# Side-chain swaps in a minibinder against a Phytophthora rubi HEPN protein

The target is a RiboL-PSP-HEPN domain-containing protein from Phytophthora rubi, possibly just one domain of it. The site combines helices and loops, with hydrophobic side chains lying among polar and acidic ones.

Target sequence: MLNEITKNKDALASHESLKKTADDWKQKCIRAENEAAAARVPYATLESLQDENRFLKKNVDSLDACCSIERRIDDFAKHRVNDFQTMPRKSRRELIISWLEGFDHRRASWLHGQFAAFVHDRNRICHDNGVLQVDHNSFLRVCDEIKQDLDQLDVDTRNAHLLL

Starting binder, 78 residues: MPPRTVVVRASNARLALKVMRAARRLGLRAKGDLTDLRLIAIPVRTAEQEEEIARIAGPENVEVYDEEEFREFVRRLA

Structure prediction before any mutation:
């Protein structure tokens, strides 16, 4: 009887020790899961902020391009027509296109299309509270092409009065 | 009628644009000087076209050239 009671006590003590060890491991797993979840939340927030930063940077670049193109158009014309800036911006572009049509109608047609694309996207960029349905890279390319064409026109007309 | 060219020296940008629009309405091909966008050359086929451009531009802002006169005018600009 005493040896039987002692064996049962030892088995019970071993069972309780194993149960305590299992409970300790369960608590460690719960803490690890909570720490991993907390790490995932900060990481997901960082990725979301990086996405927002890229979007805002594209908007700023597009707004800078809008201002730069309007300045470039005015700089092209102000040495050629002294009251150019008294006209609405639409009329300023129309005058340039009308002149170019007599010089080279294919360049005029192309530049007219680029001005139309620029105006369409600029209006969406400026009026949609930064929520843009515009391909920013395509818009910036249009702006670069407009600048390049006006720069080339300055070169092509530097030494020539072309009324032919 | 022999071909003639109406040369407009617009007094301001608004008048220049008005003249360019008038040329387009008449189906005429206006050529502006890209170093002075107020200087416009408009080949005309009829006296009516010549008179309409002169009316819109102001007769004091217009010179009308024949082919040889216009060629000399362009040469002097260079």

The binder's first helix initially lay across target M87, E94, L95, S98 and W99, while a binder loop reached target R80, F103 and the C-terminal tail. All structures and binding outcomes here were predicted by computation, not measured. Each trial edited the working design, meaning the best sequence up to that point.

## Trial 1: L34→K

Given L34→K, the variant was expected to far surpass the starting design in binding. Lysine kept this loop position's backbone hydrogen bond to target R80 and its packing against F103 and T157, but left W99. Binder L37 also lost target V81.

Lysine's long carbon chain can pack while its charged tip reaches water, which may suit this spot, though the contacts don't explain so large a gain. The swap was carried forward.

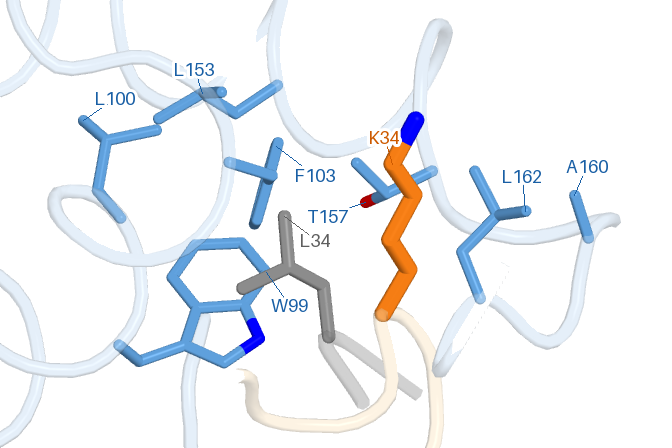
L34→K near target W99, F103 and T157, with the old side chain gray, the new one orange and target residues blue. Each close-up shows one of several predicted models, with close polar atoms joined by dashes; some don't hold up in repeat predictions, and the text doesn't count them.

## Trial 2: R24→Q and L39→V

Together, R24→Q and L39→V decreased predicted affinity. In the binder's first helix, R24 had formed a salt bridge with target E94 and a hydrogen bond to S98. On its second strand, L39 had rested against target L163.

Neither shorter replacement held a lasting contact, and binder A13 lost target N82 and F84. Lost reach or charge could be responsible, and both swaps were dropped.

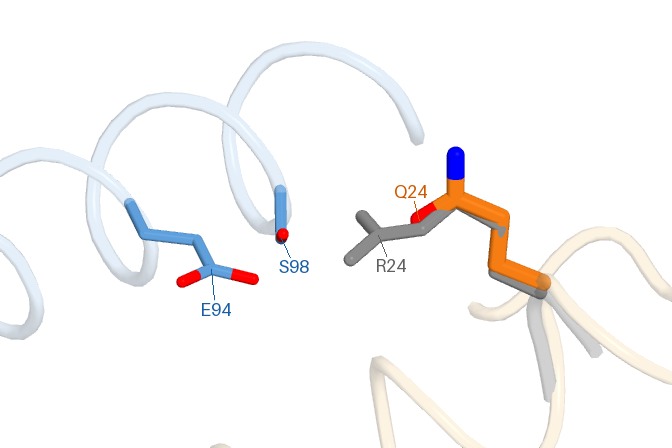
R24→Q beside target E94 and S98.

## Trial 3: A13→I and M20→S

The sequence containing A13→I and M20→S was predicted to bind far more loosely than the working design. In the first helix, binder A13 had nestled against target V81, F84 and M87, bonding backbone to backbone with N82. Binder M20 had covered target S98 and W99.

The variant could not be placed reliably and was discarded. Branched isoleucine may have crowded a tight spot, or serine may have removed useful packing.

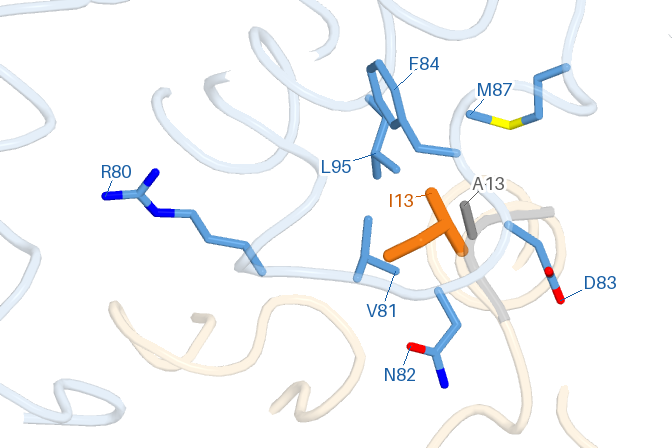
A13→I laid onto the earlier design's pose, near target V81, N82, F84 and M87.

## Trial 4: A16→M

Modelled binding strength for A16→M seemed far lower than for the working design. Binder A16, also in the first helix, had only grazed target L95, and the variant had no dependable bound arrangement. Light contact need not mean spare room, and methionine perhaps did not fit. Alanine stayed.

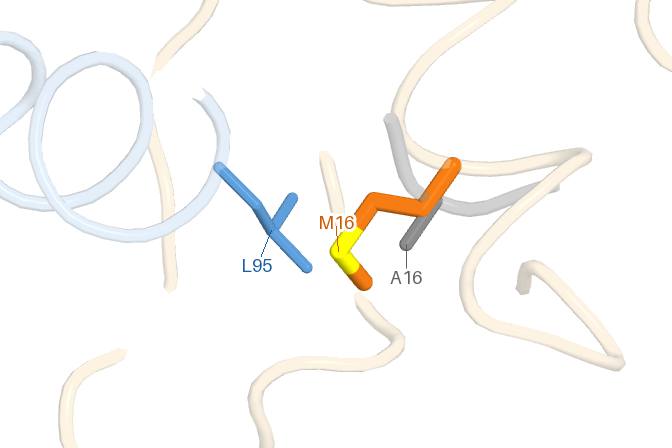
A16→M beside target L95.

## Trial 5: K31→V and I40→V

For K31→V with I40→V, the predicted effect on binding was strongly unfavorable. Valine at binder loop position 31 packed against target G102 and L164, which lysine had merely brushed. Strand position 40 had no stable target contact before or after.

Binder M20 gained target L95, but binder A13 lost target V81 and F84 and traded its N82 bond for one to D83. That shift may have outweighed the new packing. Neither swap was kept.

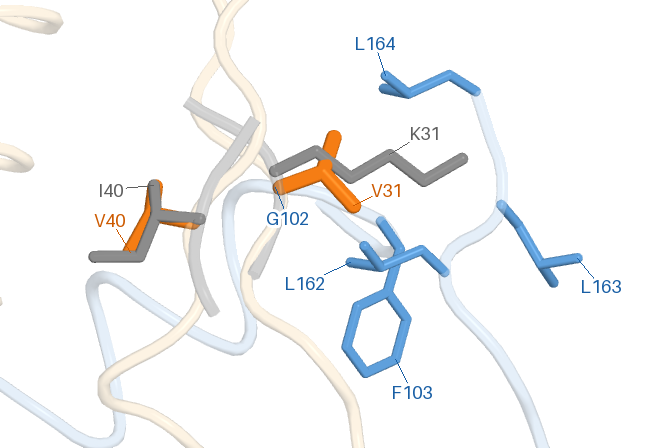
K31→V and I40→V with target G102, F103 and L164.

## Trial 6: A13→Y and M20→H

Given A13→Y and M20→H, binding was expected to fall far short of the working design's. Tyrosine sat against target D83, M87, P88 and S91, abandoning V81, N82 and F84. Histidine kept target S98 but lost W99.

Binder R14 lost target T86 and M87, and binder R24 lost its salt bridge. The bulky ring plausibly displaced the helix, though its effect was not isolated. Despite some new packing elsewhere, the pair was dropped.

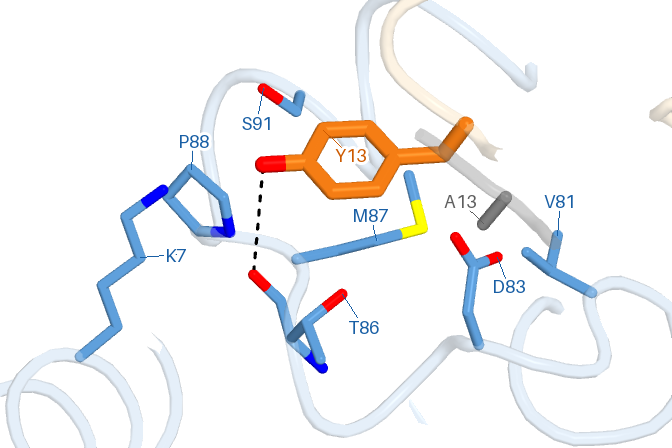
A13→Y among target D83, M87, P88 and S91.

## Trial 7: R29→P and D33→G

The loop swaps R29→P and D33→G lowered the binder's computed affinity and were set aside. Proline gave up a faint contact with target G102. Glycine retained the backbone hydrogen bond to target W99, but lost aspartate's contacts with H161, L162 and L163.

Binder L37 regained target V81, while binder A13 lost target N82 and F84. Proline restricts a backbone and glycine loosens it, so altered loop shape may also have contributed.

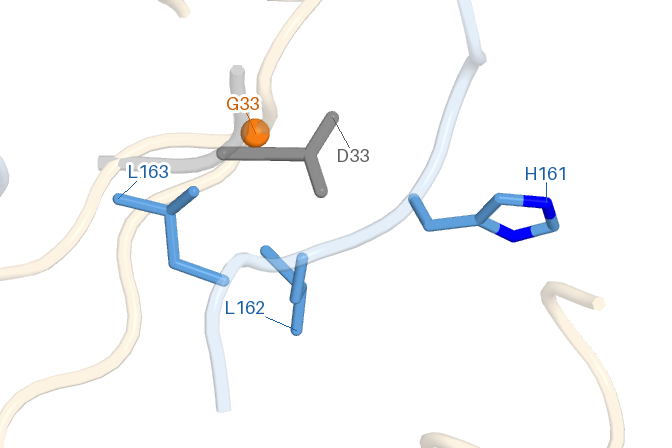
D33→G near target H161, L162 and L163.

## Trial 8: D33→N and R38→Q

The sequence containing D33→N and R38→Q was predicted to bind more tightly. At binder loop position 38, arginine had simply leaned on target V81. Glutamine kept that contact, packed against target N82 and hydrogen-bonded to its side chain and backbone. Binder N33 retained target W99 and L163 but lost H161 and L162.

An amide both donates and accepts hydrogen bonds, making glutamine a plausible partner for asparagine, although neither swap was tested alone. Both entered the working design.

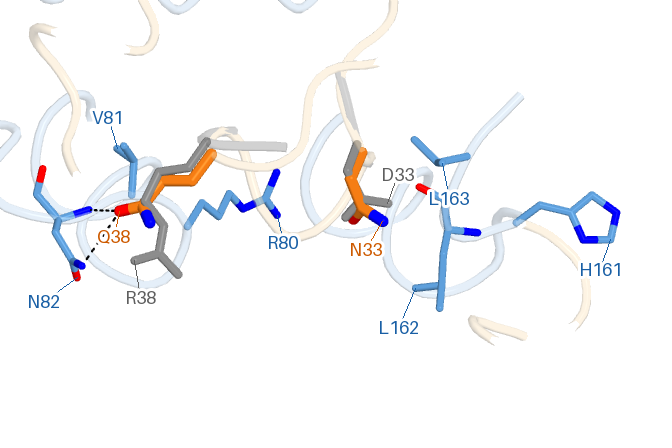
D33→N and R38→Q with target V81, N82, H161 and L163.

## Trial 9: G32→A

Predicted binding strength for G32→A came out higher than for the working design. This loop position only skimmed the target, near W99 and the tail, both before and after. Binder K34 gained a backbone hydrogen bond to target W99, while binder M20 and L77 lost target W99 and L163, respectively.

Alanine may have steadied the loop by limiting its flexibility. It was carried forward.

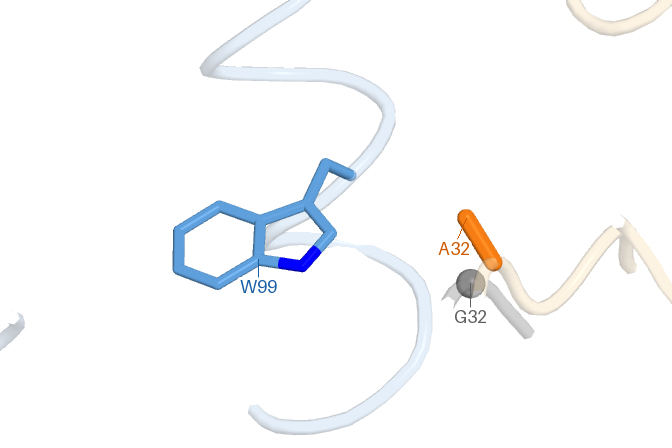
G32→A beside target W99.

## Trial 10: K34→L

For K34→L, the computed effect on binding was unfavorable. Leucine kept target F103 and T157 and added packing against W99 and L163, but its backbone bond moved from W99 to R80. Binder N33 lost its own bond to target W99, and binder L37 lost target V81 and L95, although binder S11 gained a bond to target N82.

The extra hydrophobic contact apparently came at the expense of the surrounding loop. Lysine stayed.

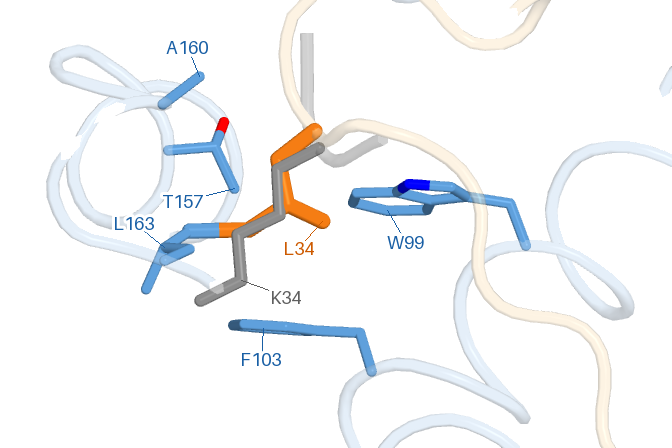
K34→L among target W99, F103, T157 and L163.

## Trial 11: R21→K and D36→P

Given R21→K and D36→P, the variant was expected to bind much more weakly than the working design. Binder R21, in the first helix, had formed a salt bridge with target E94, while binder loop residue D36 had scarcely reached target R80.

No reliable complex emerged, and both swaps were dropped. Lysine keeps the charge but changes reach and geometry, and proline could have distorted the loop.

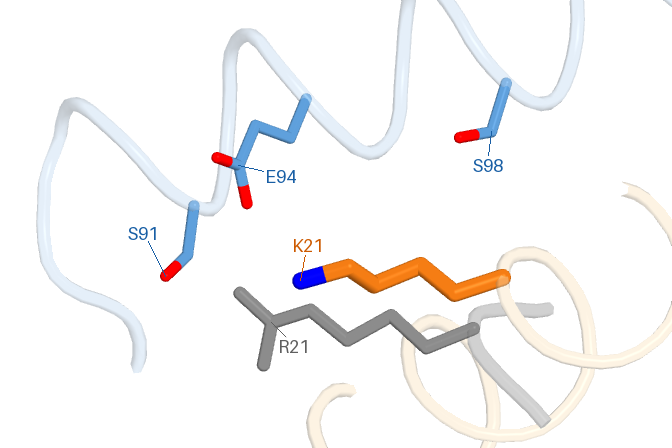
R21→K near target S91, E94 and S98.

## Trial 12: R14→T and L17→F

Within the binder's first helix, R14→T and L17→F sharply decreased predicted affinity. Arginine had hydrogen-bonded to target T86 and packed against M87. Leucine had fitted among target M87, S91, E94 and L95.

The variant's placement was uncertain, but threonine may have been too short or phenylalanine too bulky. Neither was retained.

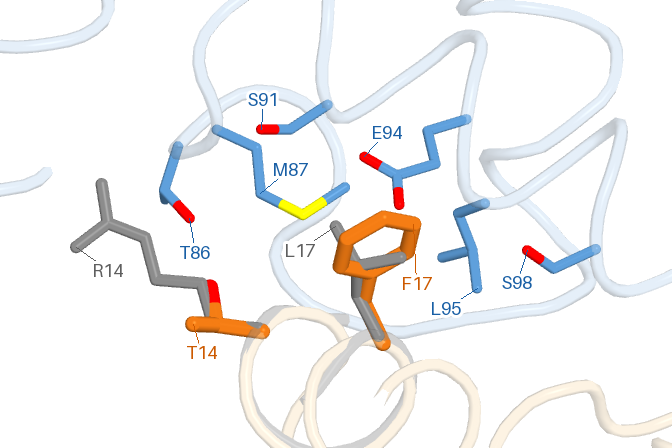
R14→T and L17→F laid onto the earlier design's pose, near target T86, M87, E94 and L95.

## Trial 13: A32→M and K34→L

The sequence containing A32→M and K34→L was predicted to bind about as tightly as the working design, which stayed unchanged. Methionine packed against target L95 and W99, where alanine had offered little. Leucine kept the backbone bond to target W99 and contacted F103, T157 and A160. Binder L39 gained target L164.

Since K34→L alone had fared worse, methionine appeared to compensate, perhaps through its packing or by holding the loop in place.

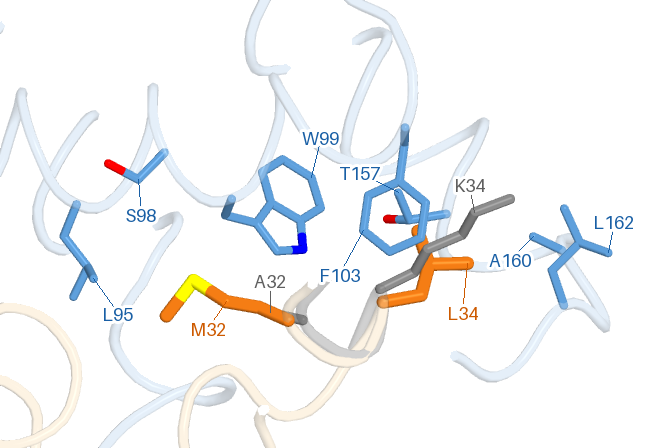
A32→M and K34→L with target L95, W99, F103 and T157.

## Trial 14: L37→S

Computed binding strength for L37→S was far below the working design's. Binder L37 had packed against target R80, V81, L95 and W99, with a backbone-to-backbone bond to R80. The variant had no trustworthy bound position. Small, polar serine probably could not replace this hydrophobic anchor for the loop, and leucine stayed.

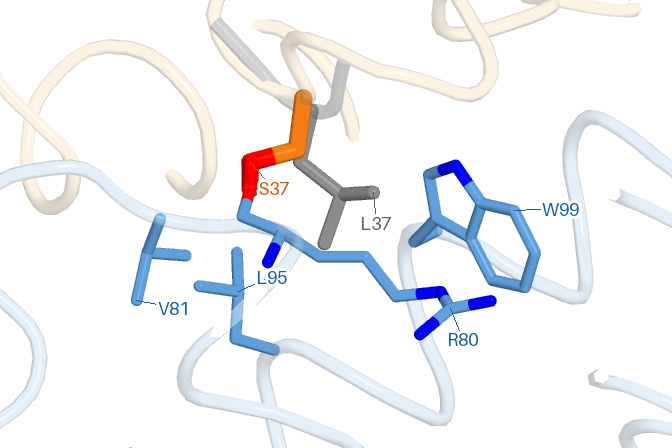
L37→S among target R80, V81, L95 and W99.

## Trial 15: A13→E

For A13→E, the binding prediction was strongly unfavorable. Alanine had fitted against target V81, F84 and M87 and bonded to the N82 backbone, whereas the variant found no convincing placement. Glutamate likely brought excess bulk and charge into a hydrophobic recess beside acidic target D83. It was dropped.

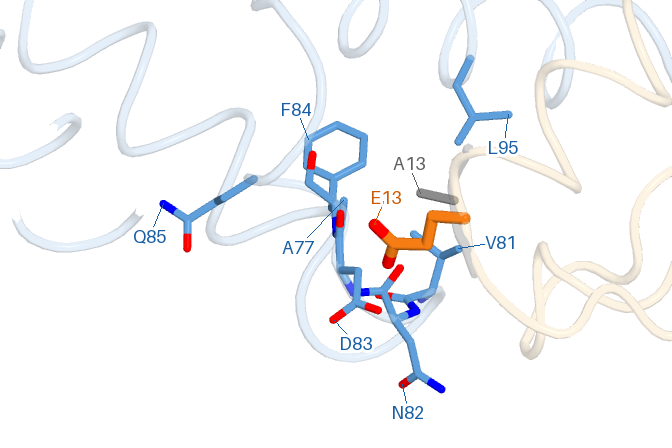
A13→E laid onto the earlier design's pose, near target V81, N82, D83 and F84.

## The final design: G32→A, D33→N, L34→K and R38→Q

The overall best was the design from trial 9, predicted to bind far better than the start, with a confidently modelled interface.

Final sequence: MPPRTVVVRASNARLALKVMRAARRLGLRAKANKTDLQLIAIPVRTAEQEEEIARIAGPENVEVYDEEEFREFVRRLA

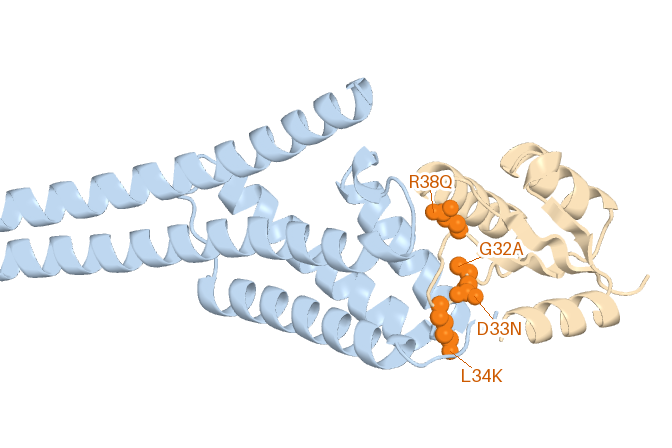
The final complex, with the target pale blue, the binder pale orange and side chains that differ from the start as orange spheres.

## What this target wants from a binder

Along the binder's first helix, the predictions favored small residues at 13 and 16, with A13 close against target V81, F84 and M87. They also favored keeping binder R14 at target T86, binder L17 at target L95, binder M20 at target S98 and binder R21 at target E94, although those four were only changed in paired swaps.

In the binder's loop, they favored hydrophobic L37 against target V81, L95 and W99, alanine over glycine at 32, and the amide pair N33 and Q38, the latter bonding to target N82. Lysine was preferred at binder position 34, against target F103 and T157, with leucine drawing level only alongside binder M32.

The predictions argued against bulk at binder positions 13 or 16, a small polar residue at 37, and new packing gained at the cost of established contacts around target V81, N82 and W99.